# Antibody Fv design against a Ner winged helix-turn-helix protein

The target is a Ner winged helix-turn-helix DNA-binding domain-containing protein from Neisseriaceae.

Target sequence: MHPEMIKAALRMAGYTLADVAREHQVGESSVRLALRRPSVSGERAIACVMKKPLHELWPDRWTTDGKRIRPRWAHLYKE

Starting Fv, numbered sequentially along each chain: VH: QVQLVQSGAEVKKPGASVKVSCKASGYTFTNYNMHWVRQAPGQGLEWMGYIYPKDGFTKYNEKFRGKATMTSDTSASTAYMELSSLRSDDTAVYYCARLEPGKTGLAYWGQGTTVTVSS VL: DIVMTQSPSTLSASVGDRVTITCKASQDIFYFLAWYQQKPGKAPKLLISDDNSLQSGVPSRFSGSGSGTEFTLTISSLQPDDFATYFCQQFVMGEITFGQGTKLEIK

Computed backbone of the complex, before any changes:
Amino acid sequence: MHPEMIKAALRMAGYTLADVAREHQVGESSVRLALRRPSVSGERAIACVMKKPLHELWPDRWTTDGKRIRPRWAHLYKE
Amino acid sequence: QVQLVQSGAEVKKPGASVKVSCKASGYTFTNYNMHWVRQAPGQGLEWMGYIYPKDGFTKYNEKFRGKATMTSDTSASTAYMELSSLRSDDTAVYYCARLEPGKTGLAYWGQGTTVTVSS
Amino acid sequence: DIVMTQSPSTLSASVGDRVTITCKASQDIFYFLAWYQQKPGKAPKLLISDDNSLQSGVPSRFSGSGSGTEFTLTISSLQPDDFATYFCQQFVMGEITFGQGTKLEIK
Repeated sequence: MHPEMIKAALRMAGYTLADVAREHQVGESSVRLALRRPSVSGERAIACVMKKPLHELWPDRWTTDGKRIRPRWAHLYKE
Repeated sequence: QVQLVQSGAEVKKPGASVKVSCKASGYTFTNYNMHWVRQAPGQGLEWMGYIYPKDGFTKYNEKFRGKATMTSDTSASTAYMELSSLRSDDTAVYYCARLEPGKTGLAYWGQGTTVTVSS
Repeated sequence: DIVMTQSPSTLSASVGDRVTITCKASQDIFYFLAWYQQKPGKAPKLLISDDNSLQSGVPSRFSGSGSGTEFTLTISSLQPDDFATYFCQQFVMGEITFGQGTKLEIK
């Protein structure tokens, strides 16, 4: 899902990124990061608040049964 | 290691109030929500709400709004849950509990505090 | 509000049996589910959280499956220590609800 659609849906639900972070006990930077880049903890928090499956929000990061897809870029940039 | 140690058992009469404490150790108290869960005798678990000690934000299950008041003392690393206008159906074990960050489950639980309300 | 319904309410089984406990959600909760074991006089113990992941120290005979609205907890070979009450729990949209519990009795 496009980052701006996620932000709009959160706003419509009455949630700031800080509210999402508090409720799920993750760093606010991790929640913000998830909108544009892989962040497991931020992604899970957003999905719970939006009441949507992870693979609908990030089909390139999660399988339909909720398992993490190894990010393609991670193995290209790792040390 | 994370530990949650609750105050001792309470016996109260209808109409009284009770304040249960939950002292946390082994982690930075202000960084984590503290959840409260009750269990009436022979019954299941009911989530009551949580407090975020850093700023005092509270979220209540609507069933307990106006009945329960959650507070904390950050200098004592202690969360509190107060029940007002006690009735016999408030007789239960009350637990404090904490999530693992970014997870669904409550991984850490206090030992429980039995509150008995009897005439 | 999301209602979590467990079945059966009571389950009798023998040591060594494979047992399955079912939890149904009134709405899609995807994979945001946890399972607990509770013994009399003790606080609940978290067994499984989220994507059916076992908590540290939980025996491998415990497993979770399912997603969406129907979930199962399976004990592949029942041990005497497994006699307890089991609860499922969801946490979507910032509210926690528990199933009513399943009492597992050894027979």

All structures and outcomes described here are a model's predictions, and none has been verified by measurement.

## The light-chain loops

The first mutant, light D51Y + light G94F, is far less likely to bind than the starting design, by the model. Before the edits, light Asp51 in CDR-L2 forms a salt bridge with target Arg44, and the backbone of light Gly94 in CDR-L3 hydrogen-bonds to target Glu23. The mutant cannot be placed reliably on the target, so its contacts are unknown. Tyrosine removes a complementary charge, and phenylalanine adds bulk where the backbone approaches the target. Either could be responsible. The starting sequence remains the working design.

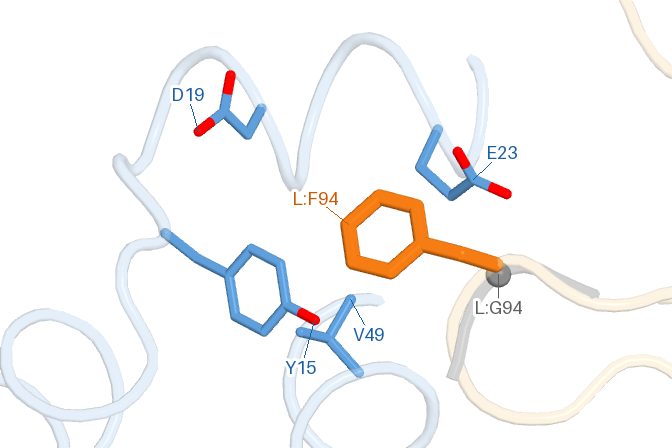
Light G94F, with the old residue in gray, the new side chain in orange, and target Tyr15, Asp19, Glu23 and Val49 in blue. Each close-up shows one of several predicted models, with close polar atoms joined by dashes; the description keeps to bonds found in a majority of the models.

Light F32W leaves predicted affinity about the same. Light Phe32 in CDR-L1 rests against target Ala47 and Cys48, both in a helix. The larger indole keeps those contacts and also reaches target Arg44 and Leu54. Elsewhere, heavy Tyr32 settles against target Gln25, while light Gln27 stops packing against target Lys51. There appears to be room for a larger ring, but the extra reach brings no net gain, and the edit is not kept.

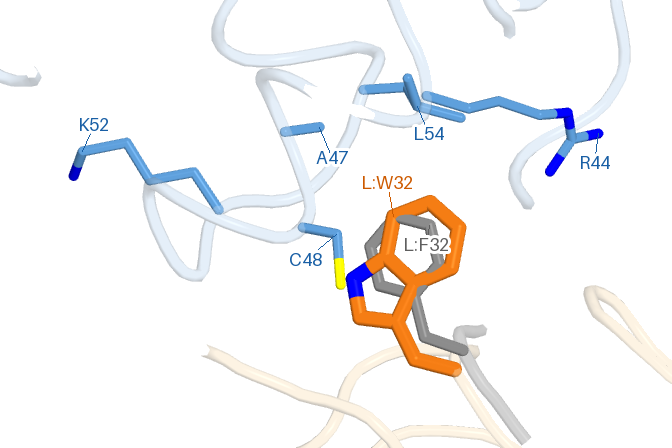
Light F32W beside target Arg44, Ala47, Cys48, Lys52 and Leu54.

Light D28S is computed to be neutral. Light Asp28 only grazes target Lys51, and serine makes no lasting contact with the target. An acid near a lysine can look useful, but this pair is probably too loose and exposed to contribute much. The working design is unchanged.

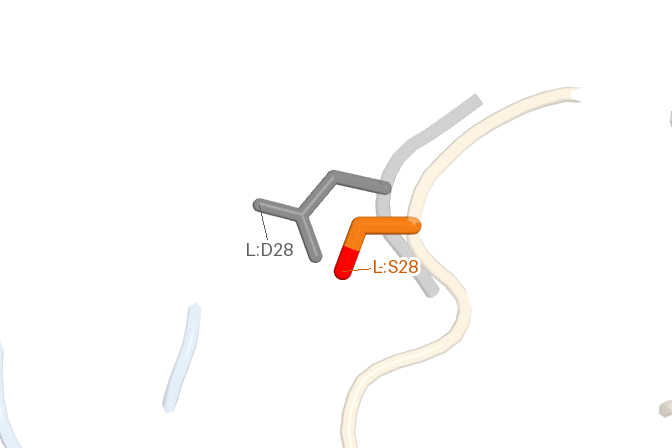
Light D28S, with no target residue near enough to be drawn.

## The heavy-chain loops and CDR-L3

With heavy F57S + light M93L, predicted affinity is far lower. In the working design, heavy Phe57 in CDR-H2 lies against target Arg22. Light Met93 leans on target Lys51 and forms a backbone-to-backbone hydrogen bond with target Cys48. The model finds no dependable binding arrangement for the mutant. Serine gives up an aromatic surface, and leucine replaces a flexible chain with a branched one, but this mutant cannot separate their effects. Neither edit is kept.

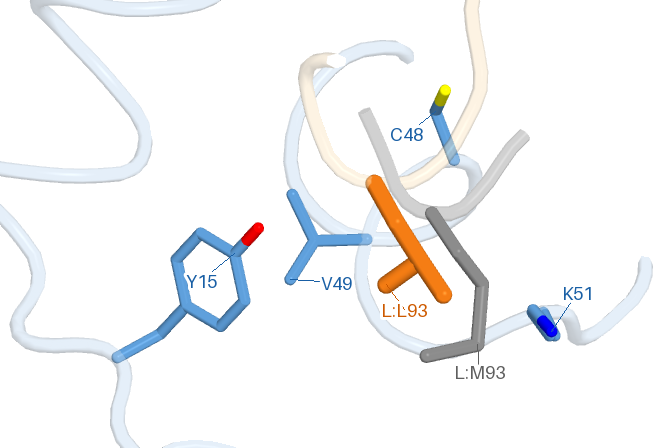
Light M93L with target Tyr15, Cys48, Val49 and Lys51.

Heavy G105S is computed to be favorable and joins the working design. Neither glycine nor serine at this CDR-H3 position holds a steady contact with the target, so the effect seems indirect. Heavy Tyr32 and heavy Leu99 now press against target Gln25, and heavy Gly102 gains a main-chain hydrogen bond to the backbone of that residue. Serine allows fewer backbone conformations than glycine and may steady the loop in a shape that fits there.

The gain comes even though light Gln27 loses its hold on target Lys51 and light Asp51 loses its salt bridge with target Arg44, which suggests that neither interaction is essential.

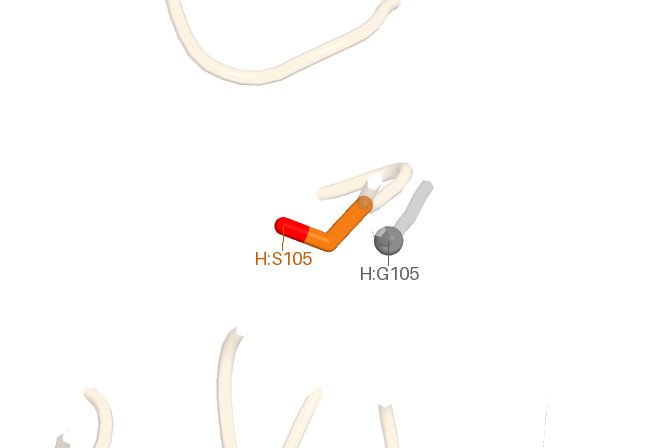
Heavy G105S, with no target residue close enough to appear.

Heavy Y52V makes the Fv much less likely to bind, by the model. Heavy Tyr52 sits against target Arg22, and valine still touches that residue, but the backbone bond between heavy Gly102 and target Gln25 disappears. An aromatic ring offers arginine a broad face and possible cation–π attraction, which a small aliphatic side chain cannot supply. That may be why keeping the contact is not enough. Tyrosine stays.

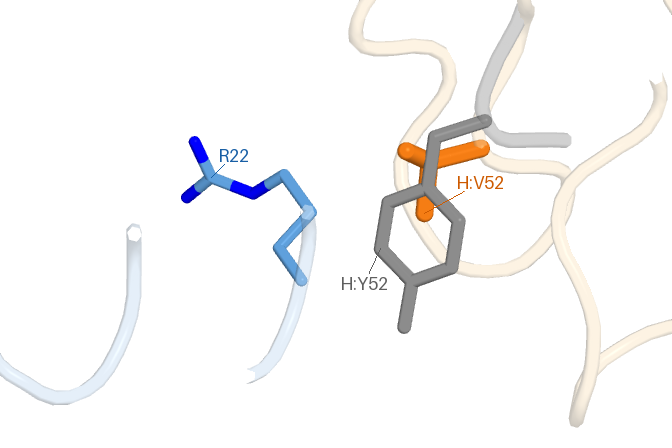
Heavy Y52V next to target Arg22.

The mutant heavy N33Y + light V92P is computed to be strongly unfavorable. Heavy Asn33 in CDR-H1 hydrogen-bonds to the backbone of target Arg22, and it meets target Gln25 through both packing and a backbone hydrogen bond. Light Val92 touches target Cys48. No trustworthy complex emerges after the edits. Tyrosine may be too large for its site, and proline may distort CDR-L3, since it restricts the backbone and removes an amide hydrogen. The loss cannot be assigned to either edit, and both are dropped.

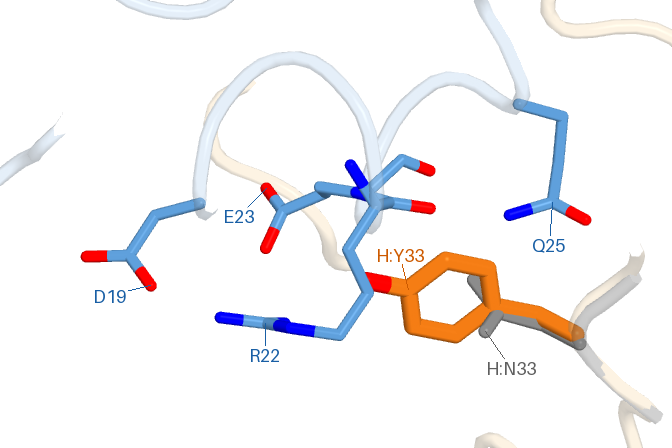
Heavy N33Y laid onto the earlier design's pose, with target Asp19, Arg22, Glu23 and Gln25.

## The surface around target Arg44

Light F32W, now in the presence of heavy Ser105, again makes no appreciable difference to predicted affinity. Here light Phe32 contacts target Arg44, Cys48 and Leu54, whereas tryptophan covers target Ala47, Cys48 and Leu54. Heavy Tyr50 takes over from light Phe91 in packing against target Glu23, heavy Lys59 gains a hydrogen bond to target Tyr15, and light Val92 shifts from target Cys48 to Lys51. These exchanges seem to balance out, and the working design keeps phenylalanine.

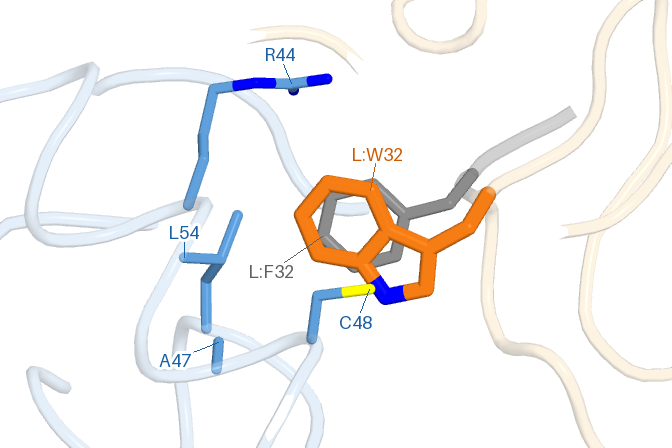
Light F32W among target Arg44, Ala47, Cys48 and Leu54.

Predicted affinity is lower for light F32Y. Where phenylalanine sits firmly against target Arg44, Cys48 and Leu54, tyrosine only brushes these residues and nearby target Ala47 and Lys52. A new contact between light Val92 and target Lys51 does not compensate. Since the larger tryptophan is tolerated, size alone is an unlikely cause. More plausibly, the hydroxyl at the ring's tip suits this largely nonpolar patch poorly. The edit is set aside.

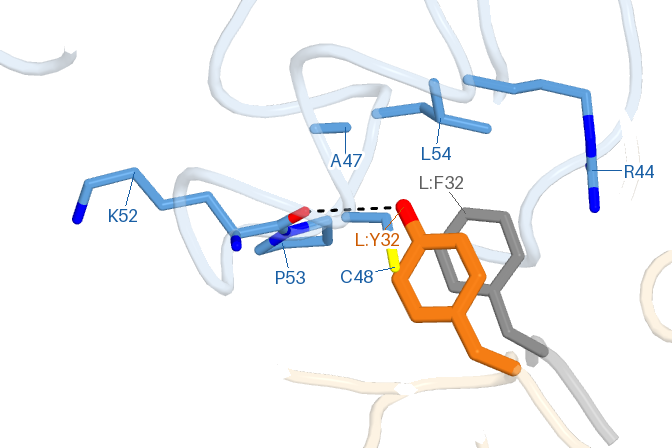
Light F32Y with target Arg44, Ala47, Cys48, Lys52, Pro53 and Leu54.

By the model, the heavy K103R mutant is about as likely to bind as the working design. Heavy Lys103 in CDR-H3 makes only glancing contact with target His24, while arginine brings its positive charge close to target Arg44. Meanwhile light Gln27 and light Val92 engage target Lys51, and light Met93 picks up its backbone bond to target Cys48. Those gains may offset the charge repulsion. Lysine is retained.

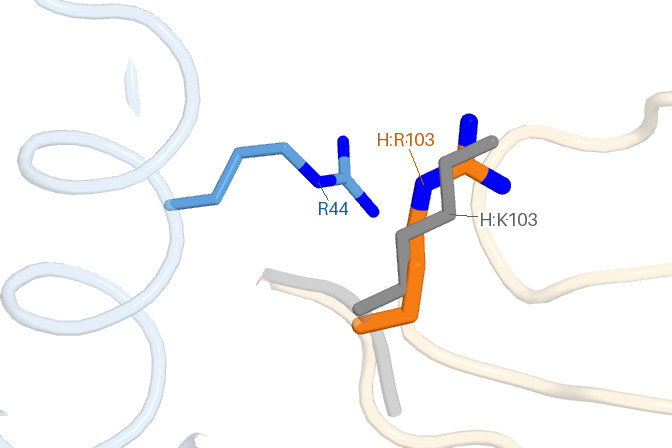
Heavy K103R near target Arg22's fellow basic residue, target Arg44.

## The contacts at target Arg22 and Cys48

Heavy N33V raises predicted affinity and is carried forward. Valine gives up asparagine's hydrogen bond to the backbone of target Arg22 and its packing against target Gln25. It nestles against target Arg22 instead, while keeping the backbone hydrogen bond to target Gln25. Heavy Tyr50 gains contact with target Glu23, heavy Lys59 bonds to target Tyr15, and light Gln27 bonds to target Lys51, although light Val92 leaves target Cys48.

A polar side chain must shed water to form an interface hydrogen bond, so the net benefit can be small. A compact nonpolar group may fill this space at a lower cost.

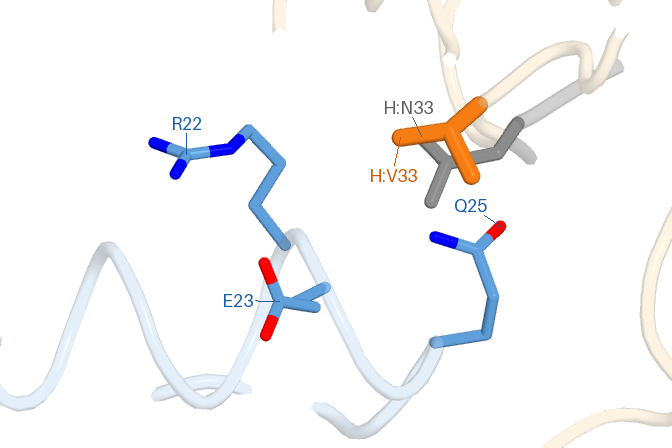
Heavy N33V beside target Arg22, Glu23 and Gln25.

Heavy F57I is computed to be unfavorable. Both side chains lie against target Arg22, and nothing else changes in the contacts, so these alone do not explain the drop. Taken with heavy Y52V, the result suggests that this arginine is better served by flat aromatic rings in CDR-H2 than by branched aliphatic groups. Heavy Phe57 stays.

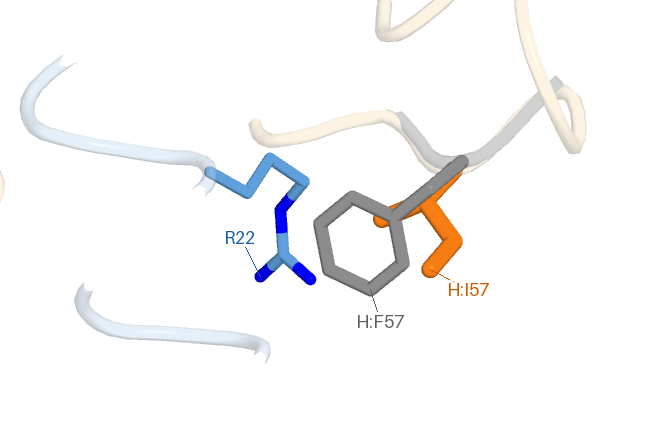
Heavy F57I alongside target Arg22.

Light M93L, this time alone, gives a much lower predicted affinity. Leucine still contacts target Lys51, but the backbone bond to target Cys48 is lost, as is the contact between light Phe91 and target Glu23. Its branching may push CDR-L3 out of position where the slimmer methionine fits. This edit could account for the earlier result with heavy F57S + light M93L, though that does not show heavy F57S to be harmless. The working design is unchanged.

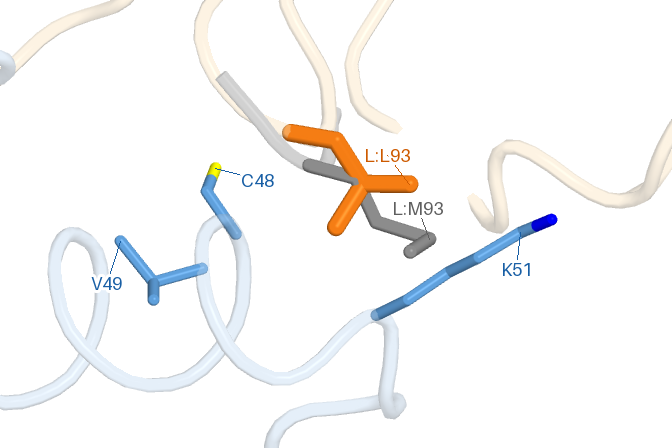
Light M93L near target Cys48, Val49 and Lys51.

With heavy V33H, the model finds binding far less likely. Heavy Val33 fits against target Arg22 and makes a backbone hydrogen bond to target Gln25, whereas the histidine mutant has no convincing placement from which to read contacts. A tight space would fit all the variants at this position: asparagine and valine are accommodated, while both mutants with a ring here fare badly, although tyrosine came with a second edit. Valine is kept.

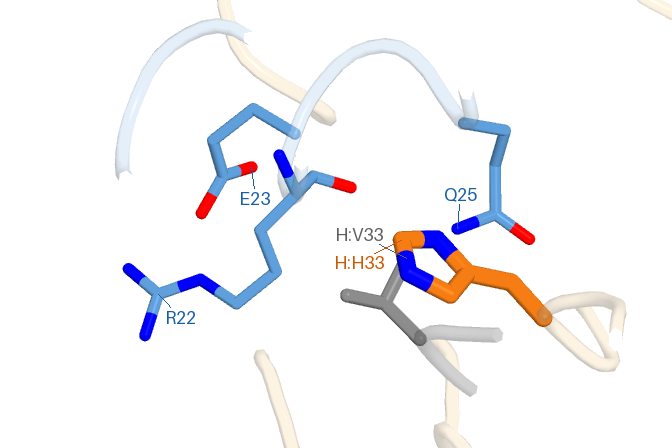
Heavy V33H with target Arg22, Glu23 and Gln25.

## CDR-L1, CDR-L3 and CDR-H1

Light F32W + light M93G is computed to be favorable, and both edits enter the working design. Tryptophan keeps phenylalanine's contacts with target Ala47, Cys48 and Leu54 but not with target Arg44. Glycine gives up methionine's packing against target Lys51 and preserves the backbone bond to target Cys48, which light Val92 now touches again. Light Gln27 lets go of target Lys51, and light Asp50 loses a backbone hydrogen bond to target Arg44.

Across methionine, leucine and glycine, the backbone bond at light position 93 seems to matter more than side-chain contact. Tryptophan alone was neutral in earlier backgrounds, but light M93G is not tested as a single edit, so the gain belongs to the pair.

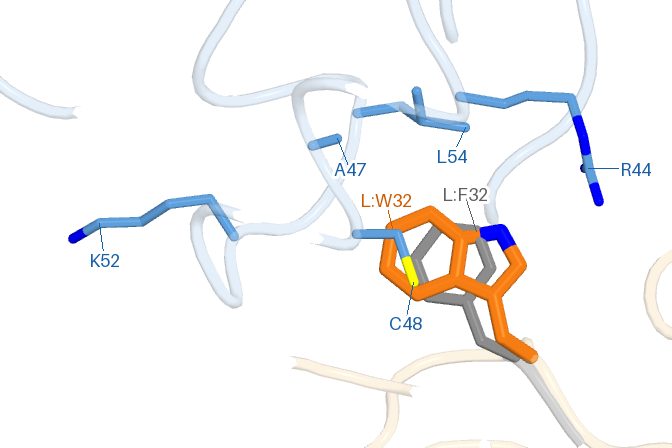
Light F32W facing target Arg44, Ala47, Cys48, Lys52 and Leu54.

Heavy V33N + light W32F, which restores the starting residues at both positions, lowers predicted affinity. Heavy Asn33 trades packing against target Arg22 for a hydrogen bond to its backbone and renewed packing against target Gln25. Light Phe32 regains target Arg44, while light Val92 loses target Cys48. The result agrees with the earlier preference for heavy Val33, but it does not reveal whether light Trp32 contributes too. Neither reversion is adopted.

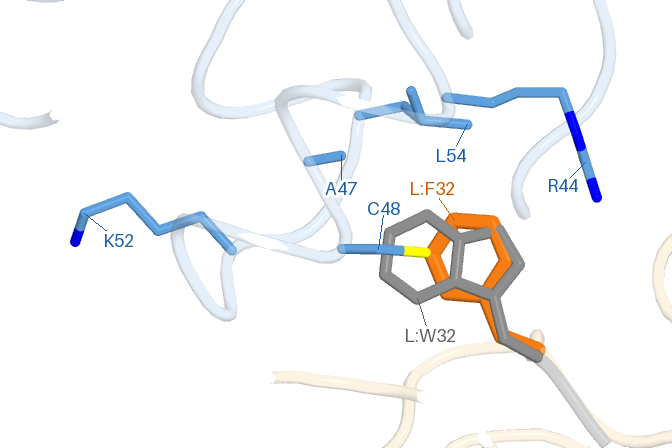
Light W32F with target Arg44, Ala47, Cys48, Lys52 and Leu54.

## The whole interface

The best design overall carries heavy N33V + heavy G105S + light F32W + light M93G. By the model, it is far more likely to bind than the starting Fv, and its interface is predicted with confidence.

Final sequence: VH: QVQLVQSGAEVKKPGASVKVSCKASGYTFTNYVMHWVRQAPGQGLEWMGYIYPKDGFTKYNEKFRGKATMTSDTSASTAYMELSSLRSDDTAVYYCARLEPGKTSLAYWGQGTTVTVSS VL: DIVMTQSPSTLSASVGDRVTITCKASQDIFYWLAWYQQKPGKAPKLLISDDNSLQSGVPSRFSGSGSGTEFTLTISSLQPDDFATYFCQQFVGGEITFGQGTKLEIK

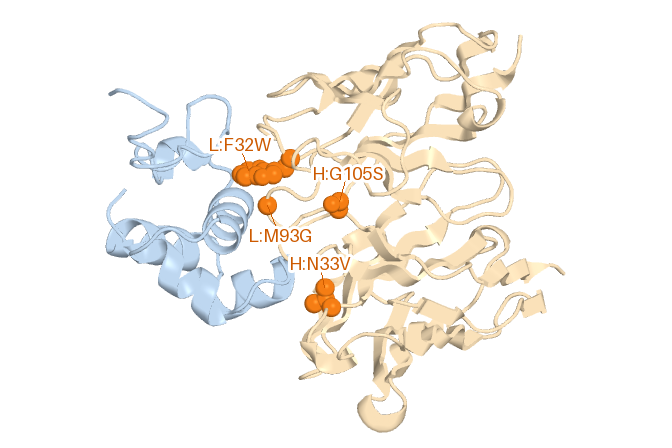
The final complex, with the target in pale blue, the binder in pale orange and the side chains that differ from the start as orange spheres.

The predictions favor a heavy chain that grips the target from Arg22 to Gln25. Target Arg22 is best met by aromatic rings at heavy 52 and 57 and a compact nonpolar residue, valine, at heavy 33. Heavy Tyr50 and heavy Lys59 provide polar partners for target Glu23, though neither is tested by an edit. CDR-H3 bonds to the backbone of target His24 and Gln25 through heavy Gly102, and serine is preferred to glycine at heavy 105, probably as support for the loop.

On the light chain, the predictions favor tryptophan or phenylalanine at position 32, over target Ala47, Cys48 and Leu54, and a residue at position 93 that lets the backbone reach target Cys48. The best design pairs light Trp32 with light Gly93. Light Phe30 and light Tyr31, also unedited, cover the target from Lys51 to Leu54, and light Asp50 forms the final salt bridge with target Arg44.

The changes to avoid, by the model, are branched aliphatic replacements for the CDR-H2 rings, a ring at heavy 33, tyrosine at light 32 and leucine at light 93. Heavy F57S and light D51Y, V92P and G94F are suspect, but each appears only in a pair. Edits at the lightly engaged light 28 and heavy 103 leave predicted affinity essentially unchanged.